The target is the bacterial UPF0235 protein COZ71_02650, or possibly one domain of it: MKTLYLNIKLQPSASKNEIVGQEGQFIRVRVQSPPVDGKANKALINLLAKELGVKKAQVSIISGQTSRMKRVQVQVEDGA

The starting binder is a nanobody (VHH) of 120 residues: ELQLVESGGGLVQAGGSLTVSCAASGRIFNIRLIGWSRQAPGKERELVAGILGEDAPFYADTVKGRFTISRDNAKNTLYLQMNSLKPEDTAMYYCAALGRESGGQTFLYWGQGTQVTVSG

Predicted structure:
């Protein structure tokens, strides 16, 4: 089991869900969900899981739960 | 099965530049993230740069502003341009990819590595 870390700058309430690209040390990500009741965080996890082809349970926000600037952990198994 | 082969490592003086390459073959259309990790003696592997999805590059803080990741999809080749190299950049550099298998699970694949040594 290996762990990857991604530094995310999240923009909630955007026109669409998308991974935008680099902004400084962050990957800028936009989600349509508003920043209430954890909805934007859930949308971020769903988008990253879909893009990486992993289960949502493999993706965790490990810091920045209430910040736009987040550290995200992805747990994956080694291949052959 | 996804295969990754690195090349281009070598010895370079501090302040210098070097480009390493990673040729991908096999099930390349299922790559979800491809990038570079490095491992210095006695240390854990560290993901230093990657491309998420189609074109979302990202970098570790330790290399930002000095390293540039790019890829040539026609050649299925990933590049890491390393500028302003420091002795602490000395490591084995591994190409790494998250590849989705036909059973739906995603695995992390590695190349054999290419050594980069920065003197001075």
């Amino acid at each position: 089991m290996k762990t990857l870390y991604l530094n995310i700058k999240l923009q909630p309430s955007a026109s669409k869900n998308e991974i935008v690209g680099q902004e400084g040390q962050f990957i800028r990500v936009r989600v349509q969900s508003p920043p209430v009741d954890g909805k934007a965080n859930k949308a971020l996890i769903n988008l990253l899981a879909k893009e990486l082809g992993v289960k949502k349970a493999q993706v965790s926000i490990i810091s920045g739960q209430t910040s736009r600037m987040k550290r995200v952990q992805v747990q994956v198994e080694d291949g052959a | 099965e996804l295969q990754l082969v690195e090349s281009g490592g070598g010895l370079v003086q501090a302040g210098g530049s070097l480009t390493v390459s990673c040729a991908a073959s096999g099930r390349i259309f299922n790559i979800r993230l491809i990038g570079w990790s490095r491992q210095a003696p006695g240390k854990e592997r560290e993901l230093v740069a990657g491309i998420l999805g189609e074109d979302a590059p990202f970098y570790a803080d330790t290399v930002k502003g000095r390293f540039t990741i790019s890829r040539d999809n026609a050649k299925n080749t990933l590049y890491l341009q390393m500028n302003s190299l420091k002795p602490e950049d000395t490591a084995m550099y591994y190409c790494a990819a998250l590849g989705r298998e036909s059973g739906g699970q995603t695995f992390l694949y590695w190349g054999q590595g290419t050594q980069v040594t920065v003197s001075g």

The site combines a helical stretch of the target (K50, E51, L52), strands bearing the hydrophobic L4, L6, I19, I27 and V76, and several loops. The binder's CDR1 meets the helix, CDR2 reaches from the helix across the strands, and CDR3 touches target G53 and V54 and runs alongside target V76 to G79.

Residues are numbered sequentially along each chain, without an antibody numbering scheme, and both chains happen to have an L52 and a G53. Every structure and binding outcome here is a computational prediction, not a measurement. Each mutant is compared with its parent, the best design up to that point.

What happens with R32Y+T106L, which changes the binder's CDR1 and CDR3 together?

Result: The pair is predicted to be strongly deleterious. In the parent, binder R32 rests against target E51 and L52, while binder T106 hydrogen-bonds to the backbone of target L52 and G53 and touches V54. The mutant cannot be placed reliably on the target. Leucine lacks threonine's hydroxyl, which may be the cost, but either substitution could be responsible.

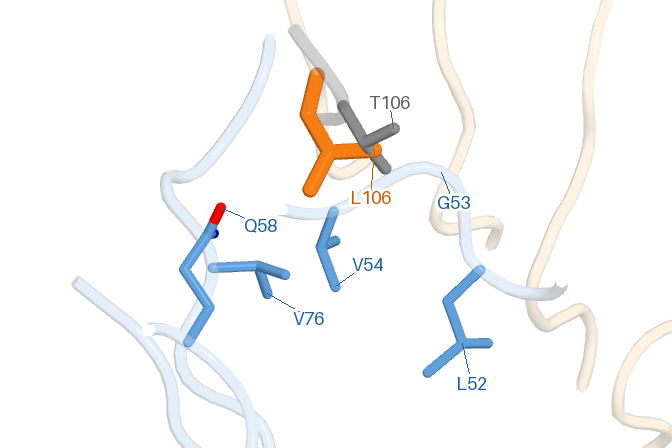
T106L, with the mutant laid onto the parent's pose, showing the old side chain in gray, the new one in orange and target L52, G53, V54, Q58 and V76 in blue. Each close-up shows one of several predicted models, with close polar atoms joined by dashes; some don't hold up in repeat predictions, and the text doesn't count them.

How does the binder respond to G53Q in CDR2?

Result: It comes out far behind in the prediction. Binder G53 only grazes target E51, and with glutamine there is no dependable model of the complex. The loop may need glycine's small size or backbone freedom, though so faint a contact cannot tell us.

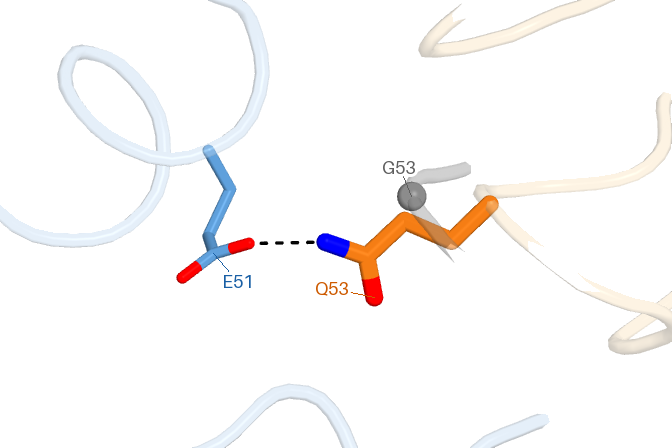
Binder G53Q beside target E51.

What does L108W do in the binder's CDR3?

Result: This substitution is predicted to be beneficial, and the mutant becomes the parent. Leucine lies against target K2 and V76, with its backbone hydrogen-bonded to that of target E77 and G79. Tryptophan keeps all of this, reaches target L4 and D78, and adds a hydrogen bond to the backbone of target K2. Its broad ring and NH donor seem well suited to a hydrophobic patch with a backbone carbonyl nearby. Elsewhere, binder R32 gains a hydrogen bond to the backbone of target K50, and binder L33 picks up target L4 as binder L98 loses it.

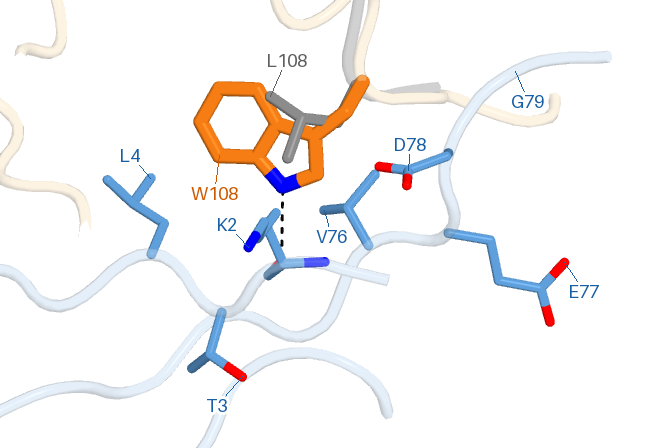
L108W among target K2 to L4 and V76 to G79.

And R100Q, which removes a positive charge from the same loop?

Result: The mutant comes out ahead in the prediction, so Q100 is carried forward with W108. Arginine sits against target G53, whereas glutamine hardly reaches it in this model. The contacts do not explain the gain.

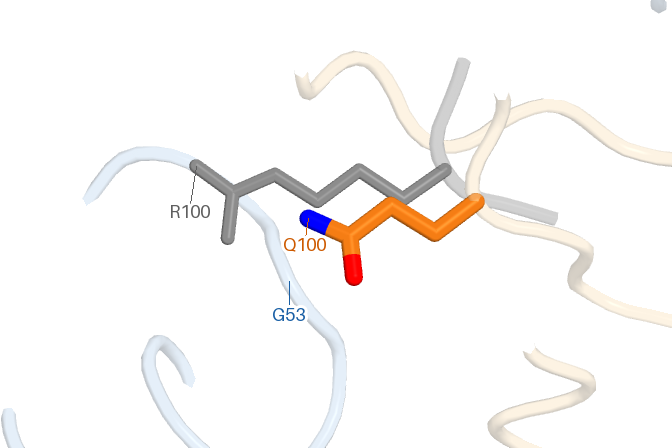
R100Q near target G53.

What follows from L52F in the binder's CDR2?

Result: The prediction puts this mutant far behind. Binder L52 nestles against target I19, E51 and L52, where strand meets helix, and the phenylalanine version has no trustworthy placement. A flat, rigid ring may fit this junction less well than a branched aliphatic side chain.

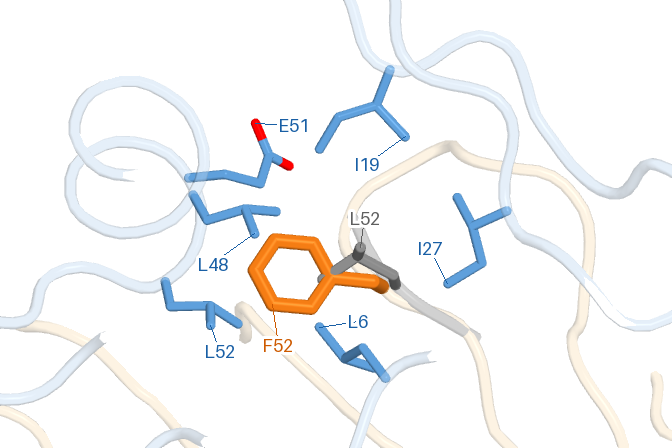
Binder L52F, laid onto the parent's pose, with target L6, I19, I27, L48, E51 and L52.

How does L52W+F107S fare, enlarging a CDR2 side chain and shrinking one in CDR3?

Result: The combination is predicted to be strongly deleterious. It alters both the leucine at the strand and helix junction and binder F107, whose ring covers target E77, D78 and G79. No convincing complex emerges. Crowding at one position and lost packing at the other are both plausible, and this mutant cannot separate them.

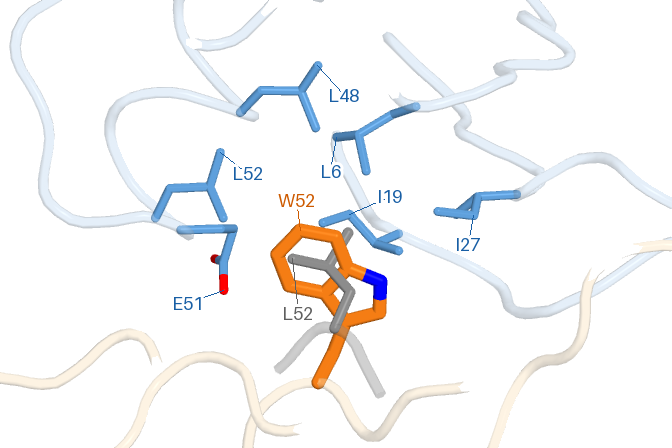
Binder L52W with target L6, I19, I27, L48, E51 and L52.

What about L52M+Q100D, in the same two binder loops?

Result: This pair falls far behind in the prediction, and its position on the target is uncertain. Methionine stays hydrophobic but gives up leucine's branched shape against target I19, E51 and L52. Aspartate puts a negative charge where binder Q100 skims target G53. Either change could matter, so methionine alone remains untested.

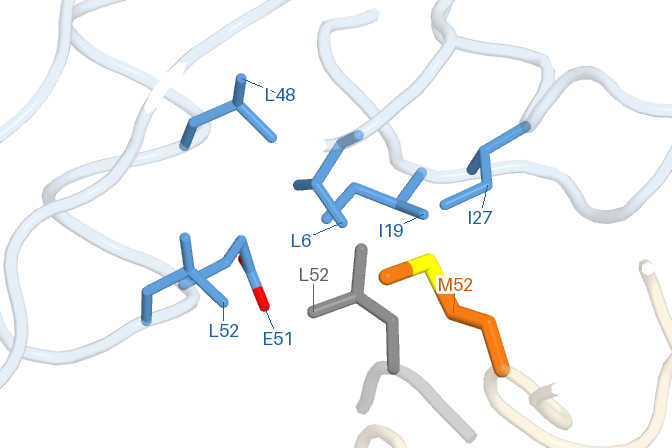
Binder L52M with target L6, I19, I27, L48, E51 and L52.

What is the effect of A56Y in the binder's CDR2?

Result: It is predicted to be neutral, and the parent stays. Alanine only brushes target I19, G21 and I27. Tyrosine lies along target I19, V20 and G21 and hydrogen-bonds to the I19 backbone, while binder D61 gains packing and a hydrogen bond with target Q25. Added contacts need not improve a design, perhaps because polar groups must give up water to make them.

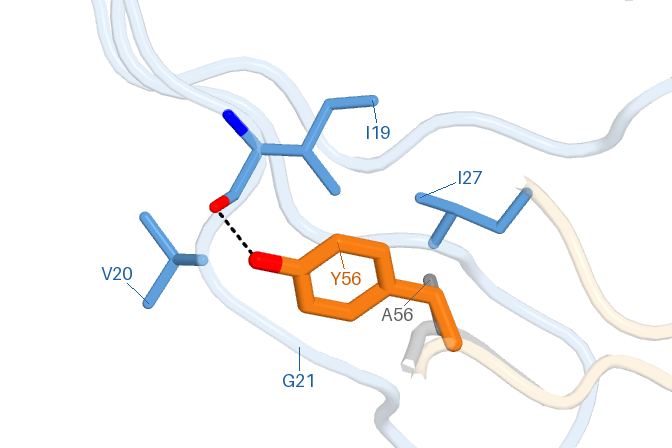
A56Y beside target I19, V20, G21 and I27.

What happens with A56V+L98I, which puts beta-branched residues into CDR2 and CDR3?

Result: Together they are predicted to be beneficial, and both join the parent. Binder V56 settles against target I19 and G21, which alanine scarcely reaches. Binder I98 keeps leucine's contact with target V76 and adds target L4. Meanwhile, binder T106 loses its hydrogen bond to the backbone of target L52, and binder W108 loses contact with target D78. Closer hydrophobic packing on the strands may outweigh these losses, but neither substitution can be credited alone.

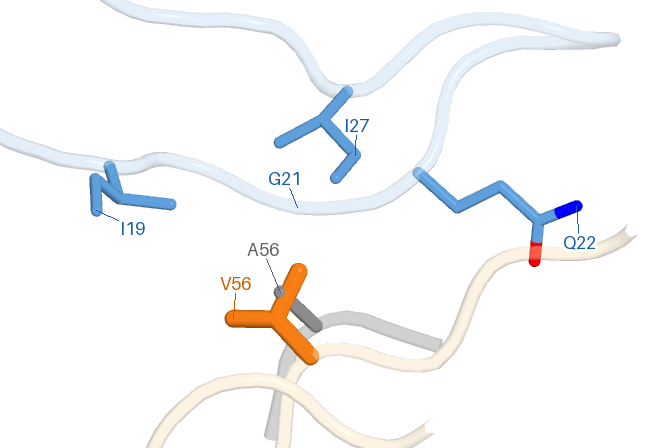
A56V beside target I19, G21, Q22 and I27.

How does W108Y, an exchange of aromatic residues in CDR3, compare with this parent?

Result: It comes out far behind in the prediction. Tyrosine retains the packing with target K2 and V76 and the backbone pairing with target E77 and G79. It loses target L4 and the hydrogen bond to the K2 backbone, and binder L33 also parts from L4. New contacts from binder Y109 to target G79 and binder W110 to target D78 apparently do not compensate. Being aromatic seems insufficient here.

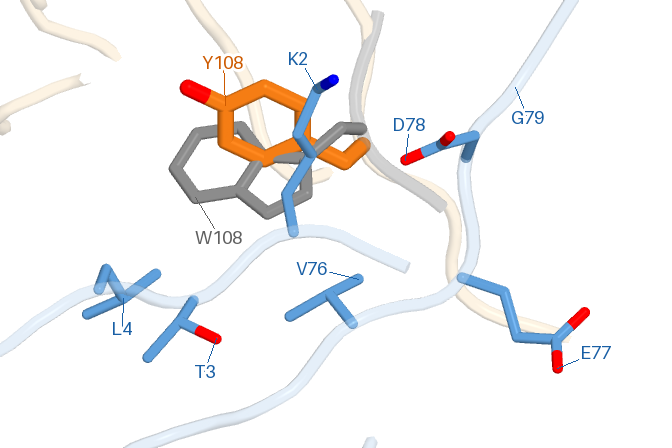
W108Y among target K2 to L4 and V76 to G79.

What does W108L do, restoring the binder's original residue in its new surroundings?

Result: The reversion is predicted to be strongly deleterious. Like tyrosine, leucine keeps the backbone pairing and touches target K2 and V76, but the hydrogen bond to K2 disappears, and neither it nor binder L33 reaches target L4. Binder T106 and Y109 gain packing with target G53 and G79, respectively. Tryptophan's predicted advantage thus holds in both directions and in different parents.

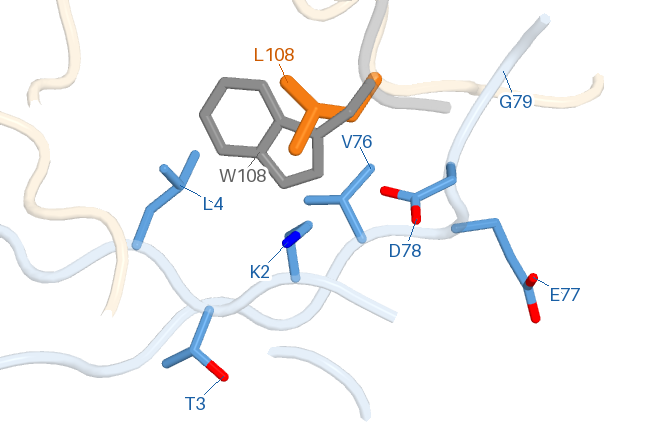
W108L among target K2 to L4 and V76 to G79.

And R32K, which exchanges one basic residue for another in CDR1?

Result: The mutant comes out level in the prediction, and the parent keeps arginine. Binder R32 hydrogen-bonds to the backbone of target K50 and E51 and leans on target L52, while lysine retains only the L52 contact. Those hydrogen bonds appear dispensable, at least when a long, positively charged side chain remains.

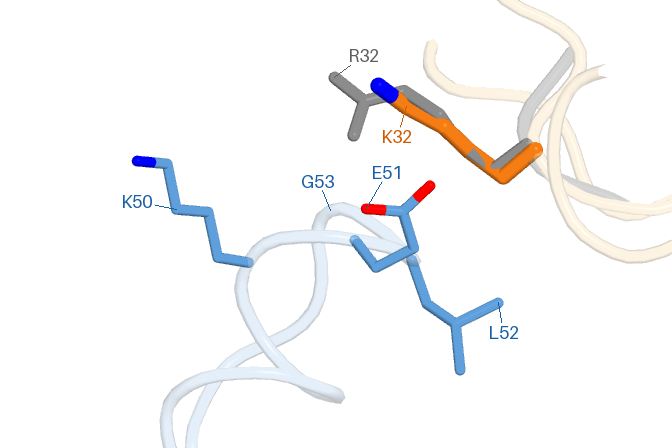
R32K beside target K50, E51, L52 and G53.

Where does W108M, with its flexible hydrophobic side chain, leave the binder?

Result: The prediction places it far behind the parent. Methionine preserves the backbone pairing and the contacts with target K2 and V76, but loses the K2 hydrogen bond and the reach to target L4. The surrounding changes match those seen with leucine, including binder L33 leaving L4. Flexibility seems no replacement for the indole's shape and donor, although their separate contributions are unknown.

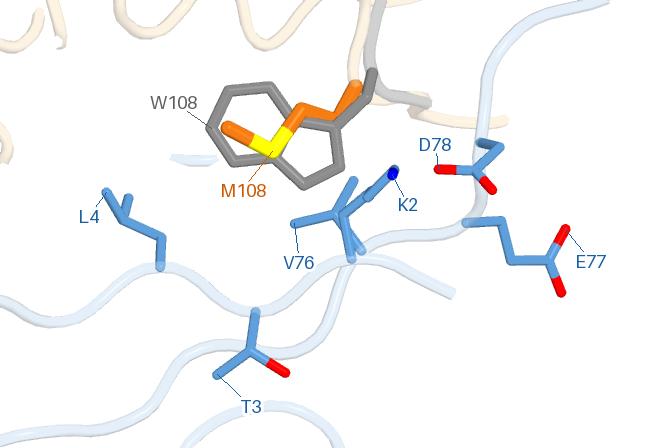
W108M among target K2 to L4 and V76 to D78.

What does binder L52F do now that the parent carries V56 and I98?

Result: It is predicted to be deleterious, by a smaller margin than before. This time the complex can be modelled. Phenylalanine keeps target I19 and L52 and trades E51 for L6, while binder Y59 loses target Q22. The ring may shift how CDR2 sits, and leucine is preferred in both parents.

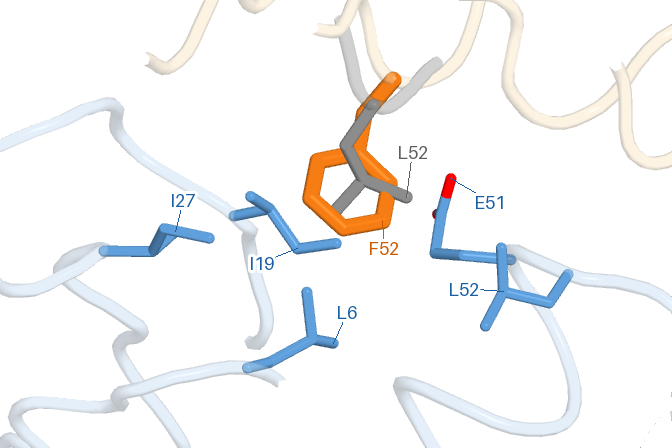
Binder L52F with target L6, I19, I27, E51 and L52.

What comes of Y109K, at the end of the binder's CDR3?

Result: This mutant comes out behind in the prediction. Tyrosine makes only glancing contact with target G79, lysine finds no consistent partner on the target, and binder Y59 loses target Q22. The local contacts explain little. Tyrosine might instead help support the binder's own loop.

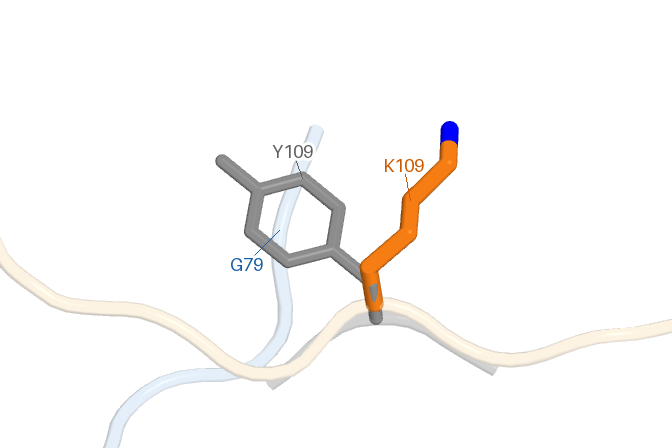
Y109K near target G79.

How does F107N in CDR3 turn out?

Result: The substitution is predicted to be deleterious. Binder F107 spans target E77, D78 and G79, whereas asparagine misses E77. Nearby, the hydrogen bond from binder W108 moves from the backbone of target K2 to that of M1, which W108 now also touches, and binder W110 shifts its packing from K2 to M1. The phenyl ring may both cover the target loop and help position its neighbors.

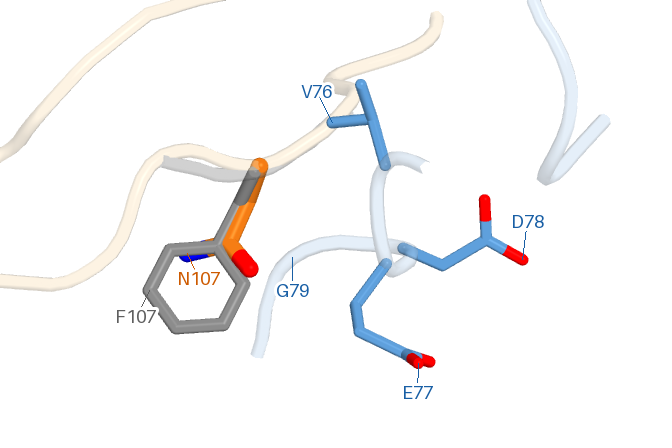
F107N beside target V76, E77, D78 and G79.

What happens when W108E places an acidic residue in CDR3?

Result: The mutant lands far behind in the prediction, with no reliable bound arrangement. Glutamate cannot donate tryptophan's hydrogen bond to the backbone of target K2, and it would bring a charge against the hydrophobic target L4 and V76. Both are plausible costs.

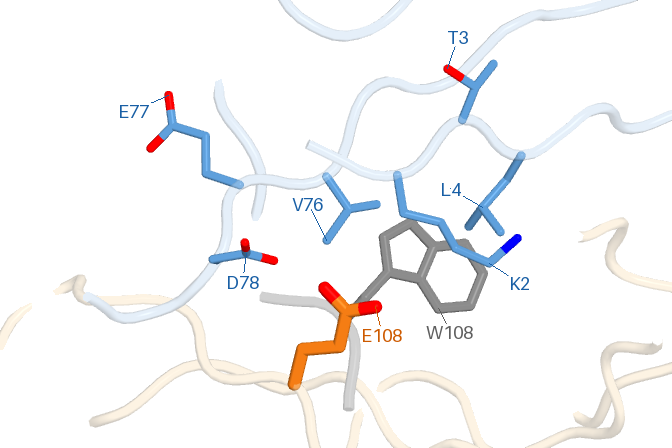
W108E among target K2 to L4 and V76 to D78.

The best design overall carries A56V+L98I+R100Q+L108W. It comes out far ahead of the start in the prediction, with a confidently modelled interface.

Its sequence is: ELQLVESGGGLVQAGGSLTVSCAASGRIFNIRLIGWSRQAPGKERELVAGILGEDVPFYADTVKGRFTISRDNAKNTLYLQMNSLKPEDTAMYYCAAIGQESGGQTFWYWGQGTQVTVSG

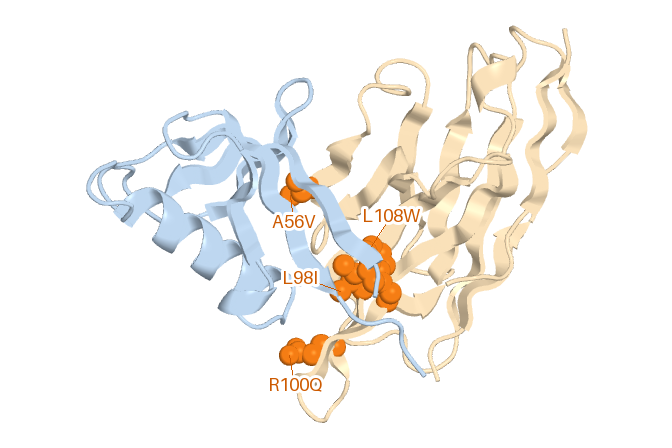
The whole final complex, with the target in pale blue, the binder in pale orange and the side chains that differ from the start as orange spheres.

What, then, does this target want from a binder? The predictions favor a CDR3 that pairs its backbone with target E77 and G79 and presents tryptophan at binder position 108, covering target K2, L4 and V76 and donating a hydrogen bond to the K2 backbone. Beside it, they favor phenylalanine at 107 over the target loop and tyrosine over lysine at 109. In the final model, the binder's polar, uncharged Q100 and T106 both hydrogen-bond to the backbone of target G53.

Across the strands and helix, the predictions favor modest aliphatic side chains: leucine at binder 52, and V56 with I98 as a pair. Binder L33 and F58 add hydrophobic packing, and binder Y59, D61, K64 and W110 complete the interface, though none of these has been varied. Binder position 32 accepts either arginine or lysine.

The changes to avoid in the binder, according to the predictions, are replacing W108 with a smaller or charged residue, putting a ring at 52, exchanging G53 for glutamine, and making 107 small and polar. Extra contacts alone, as with tyrosine at 56, do not guarantee better predicted binding.